Sequence variants of a minibinder against an Enterococcaceae inorganic diphosphatase

Target, inorganic diphosphatase: MKGLITIEKLKLKVTIDRPIGYIDDYNNCYPLNYGYISGIIGGDGEAQDAYIISKNAMMPLNTFEGELIAIITRNDDIETKWVVSDVGASYSVNEIADKVNFLEKYFDSSIELIQ

Starting binder: MTKRRMKIYLTNNYELDVEVTAEDGESFEVTEADFNLTDDDGEGTATIRNENGEEKEVEAELLSISQIQ

Co-folded model of the target and the binder:
């Protein structure tokens, strides 16, 4: 059966638990807002984590509503990270990589654009 | 009202499993969708479309994401 359903837009709400300026247990300082999408269970059985990349989200936030633009897969882990941005925003793989490198540099990961 | 399960391609490697609530007795072969799942717990609405360009707005819930092998 070859009836594929395509997605044009997937708008989501991210609950932020690591806002800009957050310092984690490994002393990483978060230069962007990071959180999770409530009610969405990822492939590893945990709530789906997400990075927020947006020129309109350059301050600490509690929530962010936006569009899924990429999935980050860590090759030695079943955990993925989603990238949520402003509706209609577009970023290259290299731009996303630069913004998430502060944390993703510790992992063997790859970025897959939704668009 | 009837709940329908759908699988939607996100990428070559991932698909979404979603549930939409539509009116009973309607045959609507979905080929394309937009989702606004900004309510709590992955709930919201979807705009579903068929081959003929007809659109409906329905209630929707994201159930899971699965890796395609």
């Amino acid at each position: 059966m070859k009836g594929l359903i395509t997605i044009e837009k997937l708008k989501l709400k991210v609950t932020i638990d690591r806002p800009i300026g957050y310092i984690d247990d490994y002393n990483n300082c978060y230069p962007l807002n990071y959180g999770y999408i409530s009610g969405i269970i990822g492939g590893d059985g945990e709530a789906q984590d997400a990075y927020i990349i947006s020129k309109n989200a350059m301050m600490p936030l509690n929530t962010f509503e936006g569009e899924l633009i990429a999935i980050i897969t860590r090759n030695d882990d079943i955990e993925t990270k989603w990238v949520v941005s402003d509706v209609g925003a577009s970023y290259s793989v290299n731009e996303i990589a630069d913004k998430v490198n502060f944390l993703e540099k510790y992992f063997d990961s790859s970025i897959e654009l939704i668009q | 009202m009837t709940k329908r399960r759908m699988k939607i391609y996100l990428t070559n490697n991932y698909e979404l499993d979603v549930e939409v609530t539509a009116e009973d007795g309607e045959s609507f072969e979905v080929t394309e969708a937009d989702f606004n799942l900004t309510d709590d717990d992955g709930e919201g609405t979807a705009t579903i479309r068929n081959e003929n360009g007809e659109e409906k707005e329905v209630e929707a819930e994201l159930l899971s994401i699965s890796q395609i092998q």

All structures and binding effects described here are computational predictions, not experimental measurements.

1. The T38S variant's predicted affinity sank far below that of the starting design. In a binder loop, Thr38 had rested against target Lys11, Leu12, Lys13 and Glu65, whereas the serine variant could not be placed reliably on the target. Serine keeps the hydroxyl but lacks the methyl group, which suggests that the methyl supported this packing. Thr38 was retained.

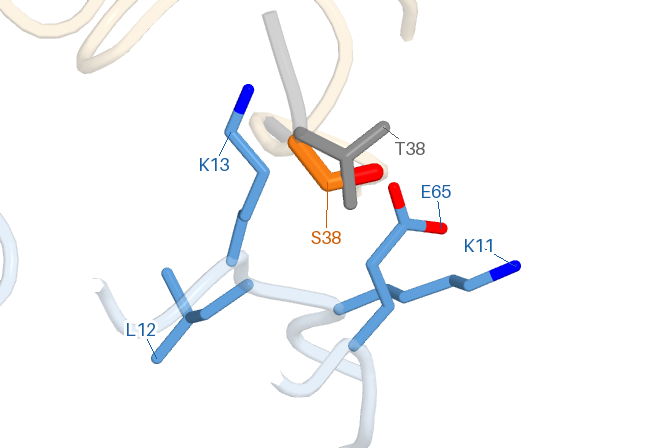
T38S beside target Lys11, Leu12, Lys13 and Glu65, with the old side chain gray, the new one orange and target residues blue. Dashes in these pictures mark polar contacts in a single prediction; the description keeps to bonds found in a majority of the models.

2. With F35E, the modelled interaction suffered greatly. Phe35, in binder strand 3, had touched target Ile7 and Leu10 while its backbone paired with target Lys9 and Lys11. Glutamate gave no dependable binding arrangement, probably because a charge is costly to bury among hydrocarbon side chains. The starting sequence remained the working design.

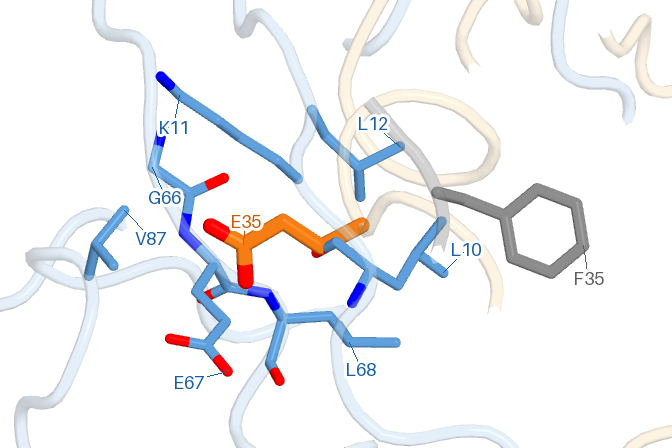
F35E laid onto the earlier design's pose, near target Leu10, Lys11, Leu12 and Leu68.

3. Upon D34S, the complex was predicted to form far more readily, and this variant became the working design. At this strand 3 position, both residues touched target Lys9 and hydrogen-bonded to its backbone. Elsewhere, binder Tyr14 gained hydrogen bonds to target Thr80 and Trp82, while binder Thr11 and Asn13 lost theirs to target Glu112. The unchanged local contacts do not explain the gain, although removing a negative charge near target Glu8 may have helped.

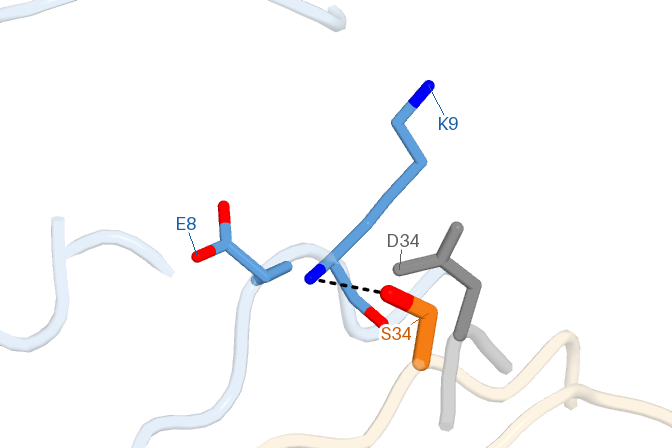
D34S beside target Glu8 and Lys9.

4. For the I8L variant, computed binding was worse, so Ile8 stayed. In binder strand 1, isoleucine had contacted target Ile5, and leucine reached Ile7 as well. However, binder Tyr14 lost its hydrogen bonds to target Thr80 and Trp82, which may have outweighed both the added packing and the restored bonds to target Glu112.

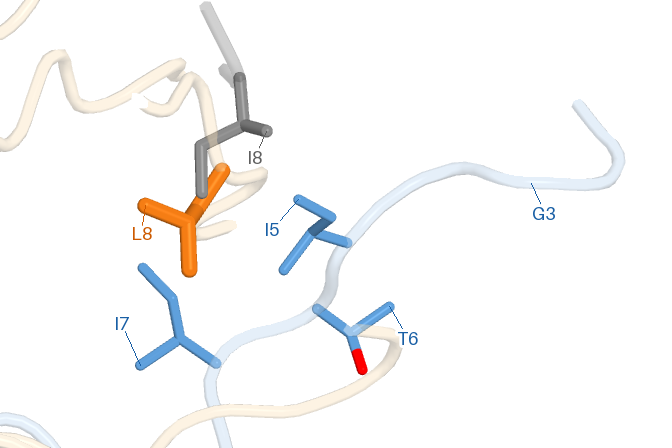
I8L beside target Gly3, Ile5, Thr6 and Ile7.

5. As a result of E32R, predicted affinity was neither clearly gained nor lost. Glu32 in binder strand 3 had sat near the like charge of target Glu8, and arginine formed a salt bridge there instead. Charge pairs compete with solvation by water, which may explain the lack of benefit. The working design was unchanged.

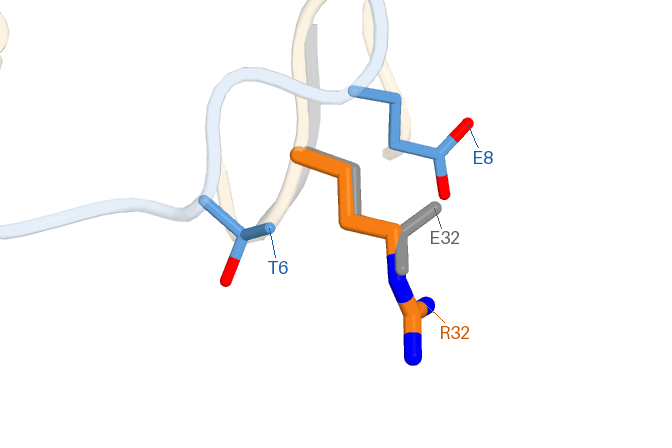
E32R beside target Thr6 and Glu8.

6. L37Y was likely a large setback and was not kept. Leu37, in the binder loop after strand 3, had nestled against target Leu10 and Leu12. Tyrosine preserved the backbone bond to target Lys11 and the Leu10 contact, but lost Leu12. Its larger, flat ring probably fitted this aliphatic patch poorly.

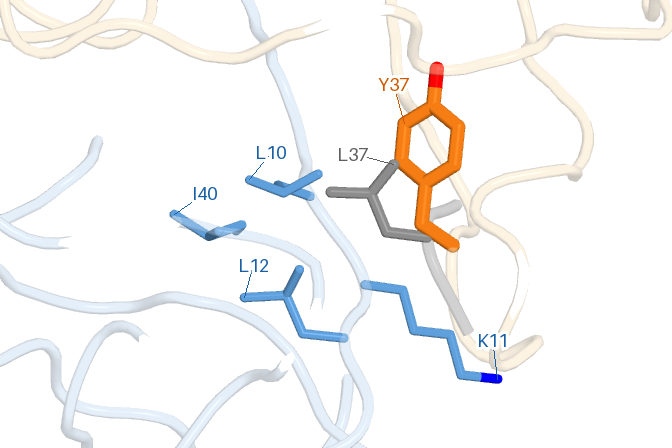
L37Y beside target Leu10, Lys11, Leu12 and Ile40.

7. With Y14V, S34W and N36W together, affinity probably fell far below that of the working design, and none was kept. Tyr14 in binder strand 2 had touched target Ile71 and Trp82 and hydrogen-bonded to Thr80 and Trp82. Binder Ser34 and Asn36 had lain against target Lys9 and Lys11, respectively. No reliable complex emerged. Either the missing phenol or crowding by the tryptophans could have been responsible.

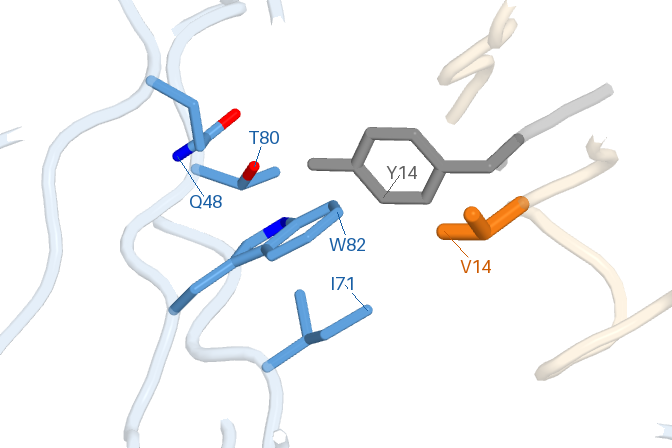
Y14V with target Gln48, Ile71, Thr80 and Trp82.

8. The A33E variant's predicted interaction with the target suffered badly, so Ala33 stayed. Alanine had joined binder strand 3 to target Thr6 and Glu8 through backbone hydrogen bonds. Glutamate only grazed Glu8, the binder shifted, and its Tyr14 lost the bonds to target Thr80 and Trp82. A longer, acidic side chain apparently disrupted the backbone pairing.

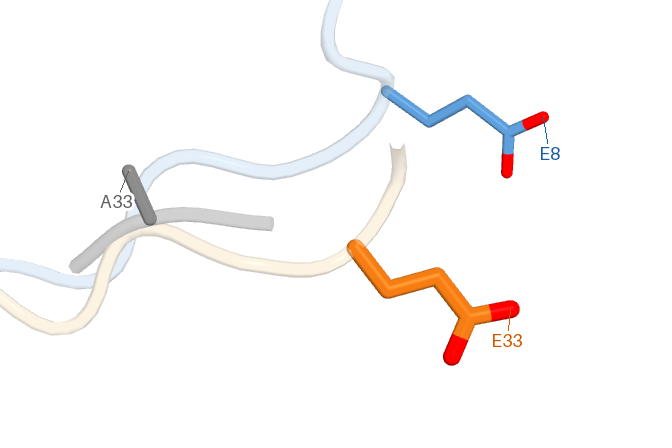
A33E near target Glu8, with the old binder laid onto the new pose.

9. Upon T38S, now in the design carrying Ser34, the complex was predicted to form less readily. Serine hydrogen-bonded to the backbone of target Leu12 but gave up threonine's packing against target Lys11, Leu12, Lys13 and Glu65. The penalty was smaller than in variant 1, yet it again pointed to the methyl group, and Thr38 was kept.

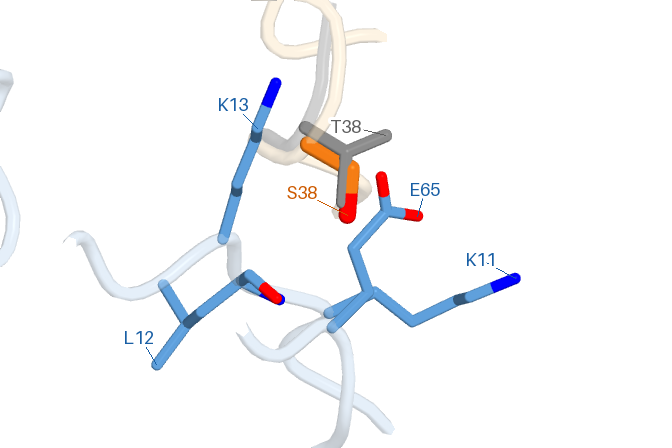
T38S beside target Lys11, Leu12, Lys13 and Glu65.

10. For the variant combining E32S, S34N and F35L, computed binding was about the same, and the working design stood. Along binder strand 3, Ser32 replaced a like-charge encounter with a hydrogen bond to target Glu8, while Asn34 lost the bond to target Lys9. Binder Leu35 kept the backbone pairing and touched target Ile7 and Leu10. The binder shifted, and its Tyr14 lost the bonds to target Thr80 and Trp82, so gains and losses may have cancelled.

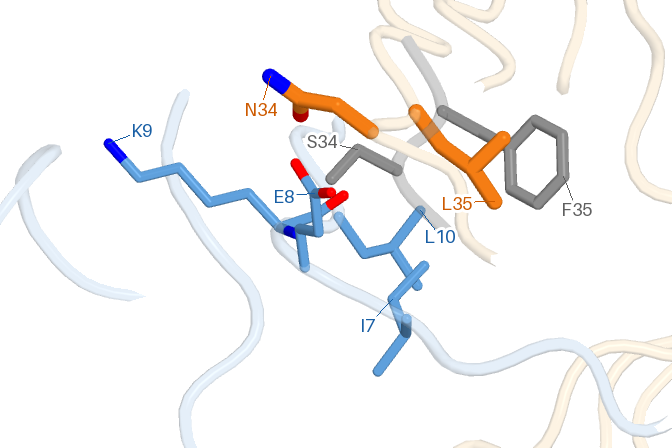
F35L and S34N beside target Ile7, Glu8, Lys9 and Leu10.

11. As a result of I8L, S27E and E32R, predicted affinity was gained, and all three entered the working design. Binder Leu8 kept the contact with target Ile5, binder Arg32 formed a salt bridge with target Glu8, and binder loop position 27 made no lasting contact before or after. Unlike in variant 4, binder Tyr14 kept its hydrogen bonds, and it added one to target Gln48. I8L alone had hurt, E32R alone had been neutral, and S27E was not isolated, so no single replacement can take the credit.

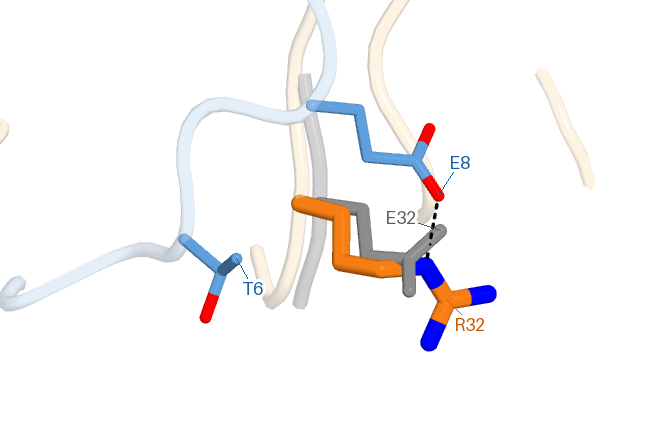
E32R beside target Thr6 and Glu8.

12. N36D was likely a wash and was not carried forward. Asn36 in binder strand 3 had leaned on target Lys11, and aspartate kept that contact while adding a salt bridge. As in variant 5, a new charge pair brought no evident advantage.

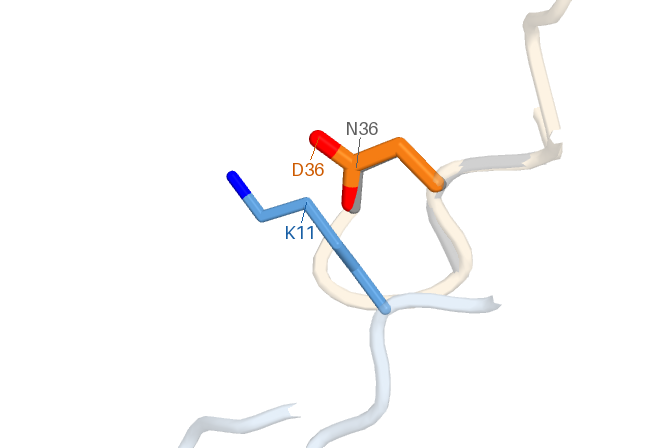
N36D beside target Lys11.

13. With A33L, F35M and I65K, affinity probably dropped far below that of the working design, and all were discarded. Binder Leu33 added contacts with target Ile5 and Ile7, while binder Met35 lost Ile7, though both kept their backbone bonds. In binder strand 5, Ile65 had touched target Ile40 and Trp82; lysine kept Ile40, lost Trp82 and bonded to the backbone of target Gly39. Binder Arg32 also lost its salt bridge. Crowding at position 33 or poorer nonpolar packing at the other two may have contributed.

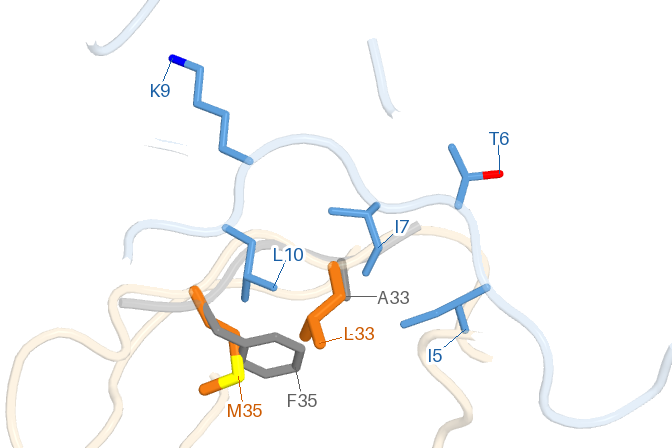
A33L and F35M beside target Ile5, Thr6, Ile7, Lys9 and Leu10.

14. With S66R, the modelled interaction benefited, and Arg66 joined the working design. In binder strand 5, serine and arginine alike only brushed target Ile41. Binder Tyr14 gained packing against target Gln48, while binder Ile65 lost its contact with target Trp82. These contacts offer no clear explanation for the gain.

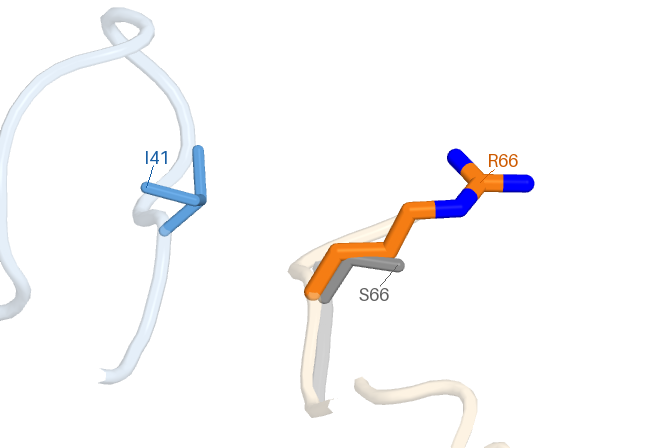
S66R beside target Ile41.

15. Upon A33Y, F35M and Q67T, the complex was predicted to form far less readily, and none was kept. Binder Tyr33 touched target Ile7 but lost the backbone bond to Thr6, and binder Met35 traded target Ile7 for Leu10. Gln67 in binder strand 5 had hydrogen-bonded to the backbones of target Ile41, Gly43 and Ile78, whereas threonine made no persistent contact. Weaker anchoring of both strands is a plausible cause, but the individual effects cannot be separated.

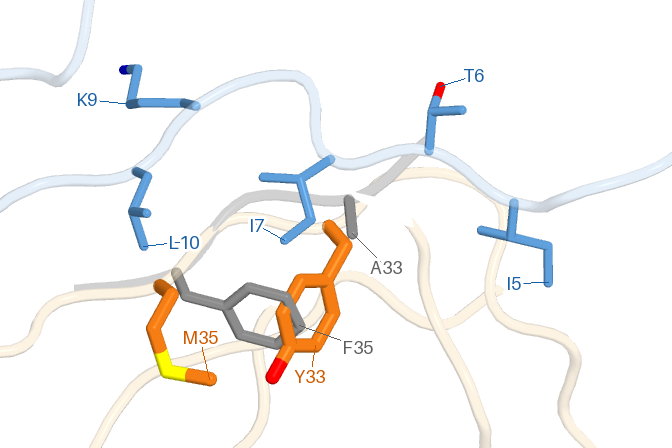
A33Y and F35M beside target Ile5, Thr6, Ile7, Lys9 and Leu10.

16. For the S34D variant, computed binding was far worse, so Ser34 stayed. Aspartate again matched serine's contacts with target Lys9, although packing was lost between binder Leu8 and target Gly3, and between binder Tyr14 and target Gln48. The result mirrored variant 3, consistent with a penalty for negative charge near target Glu8.

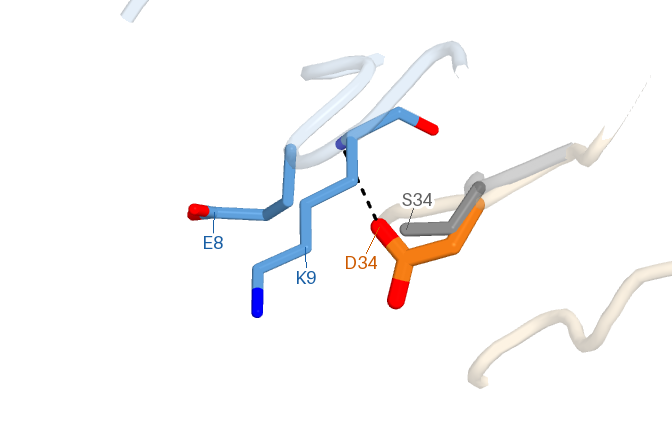
S34D beside target Glu8 and Lys9.

The best design overall was variant 14, carrying I8L, S27E, E32R, D34S and S66R. It had a confidently modelled interface and was predicted to bind far better than the starting design.

Final binder: MTKRRMKLYLTNNYELDVEVTAEDGEEFEVTRASFNLTDDDGEGTATIRNENGEEKEVEAELLSIRQIQ

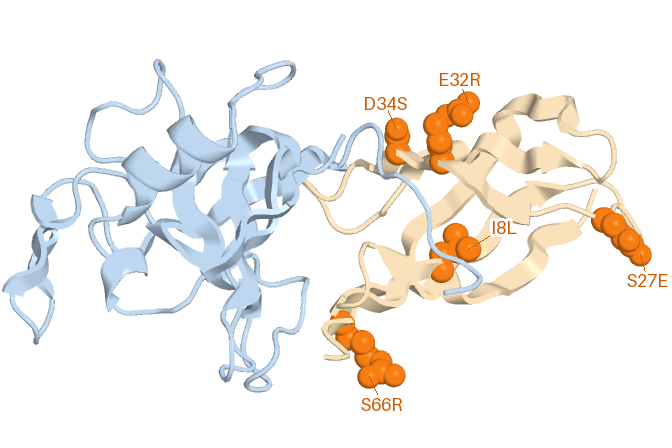
The whole final complex, with the target pale blue, the binder pale orange and side chains that differ from the start as orange spheres.

Against this target, the predictions favor a binder whose strand 3 and following loop pair backbone to backbone with target Thr6, Glu8, Lys9 and Lys11. Along that binder segment they favor a small alanine at 33, serine at 34, a hydrophobic residue such as phenylalanine at 35, leucine at 37 and threonine at 38. The preferred design also sets binder Leu8, Tyr9 and Leu10 against the target's N-terminal stretch, binder Tyr14 among target Gln48, Ile71, Thr80 and Trp82, and binder Ile65 and Gln67 along the target loop from Ile40 to Gly43, although of these only position 8 was varied alone. Arginine is favored over serine at binder position 66, for unclear reasons.

The predictions disfavor acidic side chains at binder positions 33 to 35, tyrosine at 37 and serine at 38. Salt bridges from 32 or 36 are tolerated, but on their own they are expected to add little.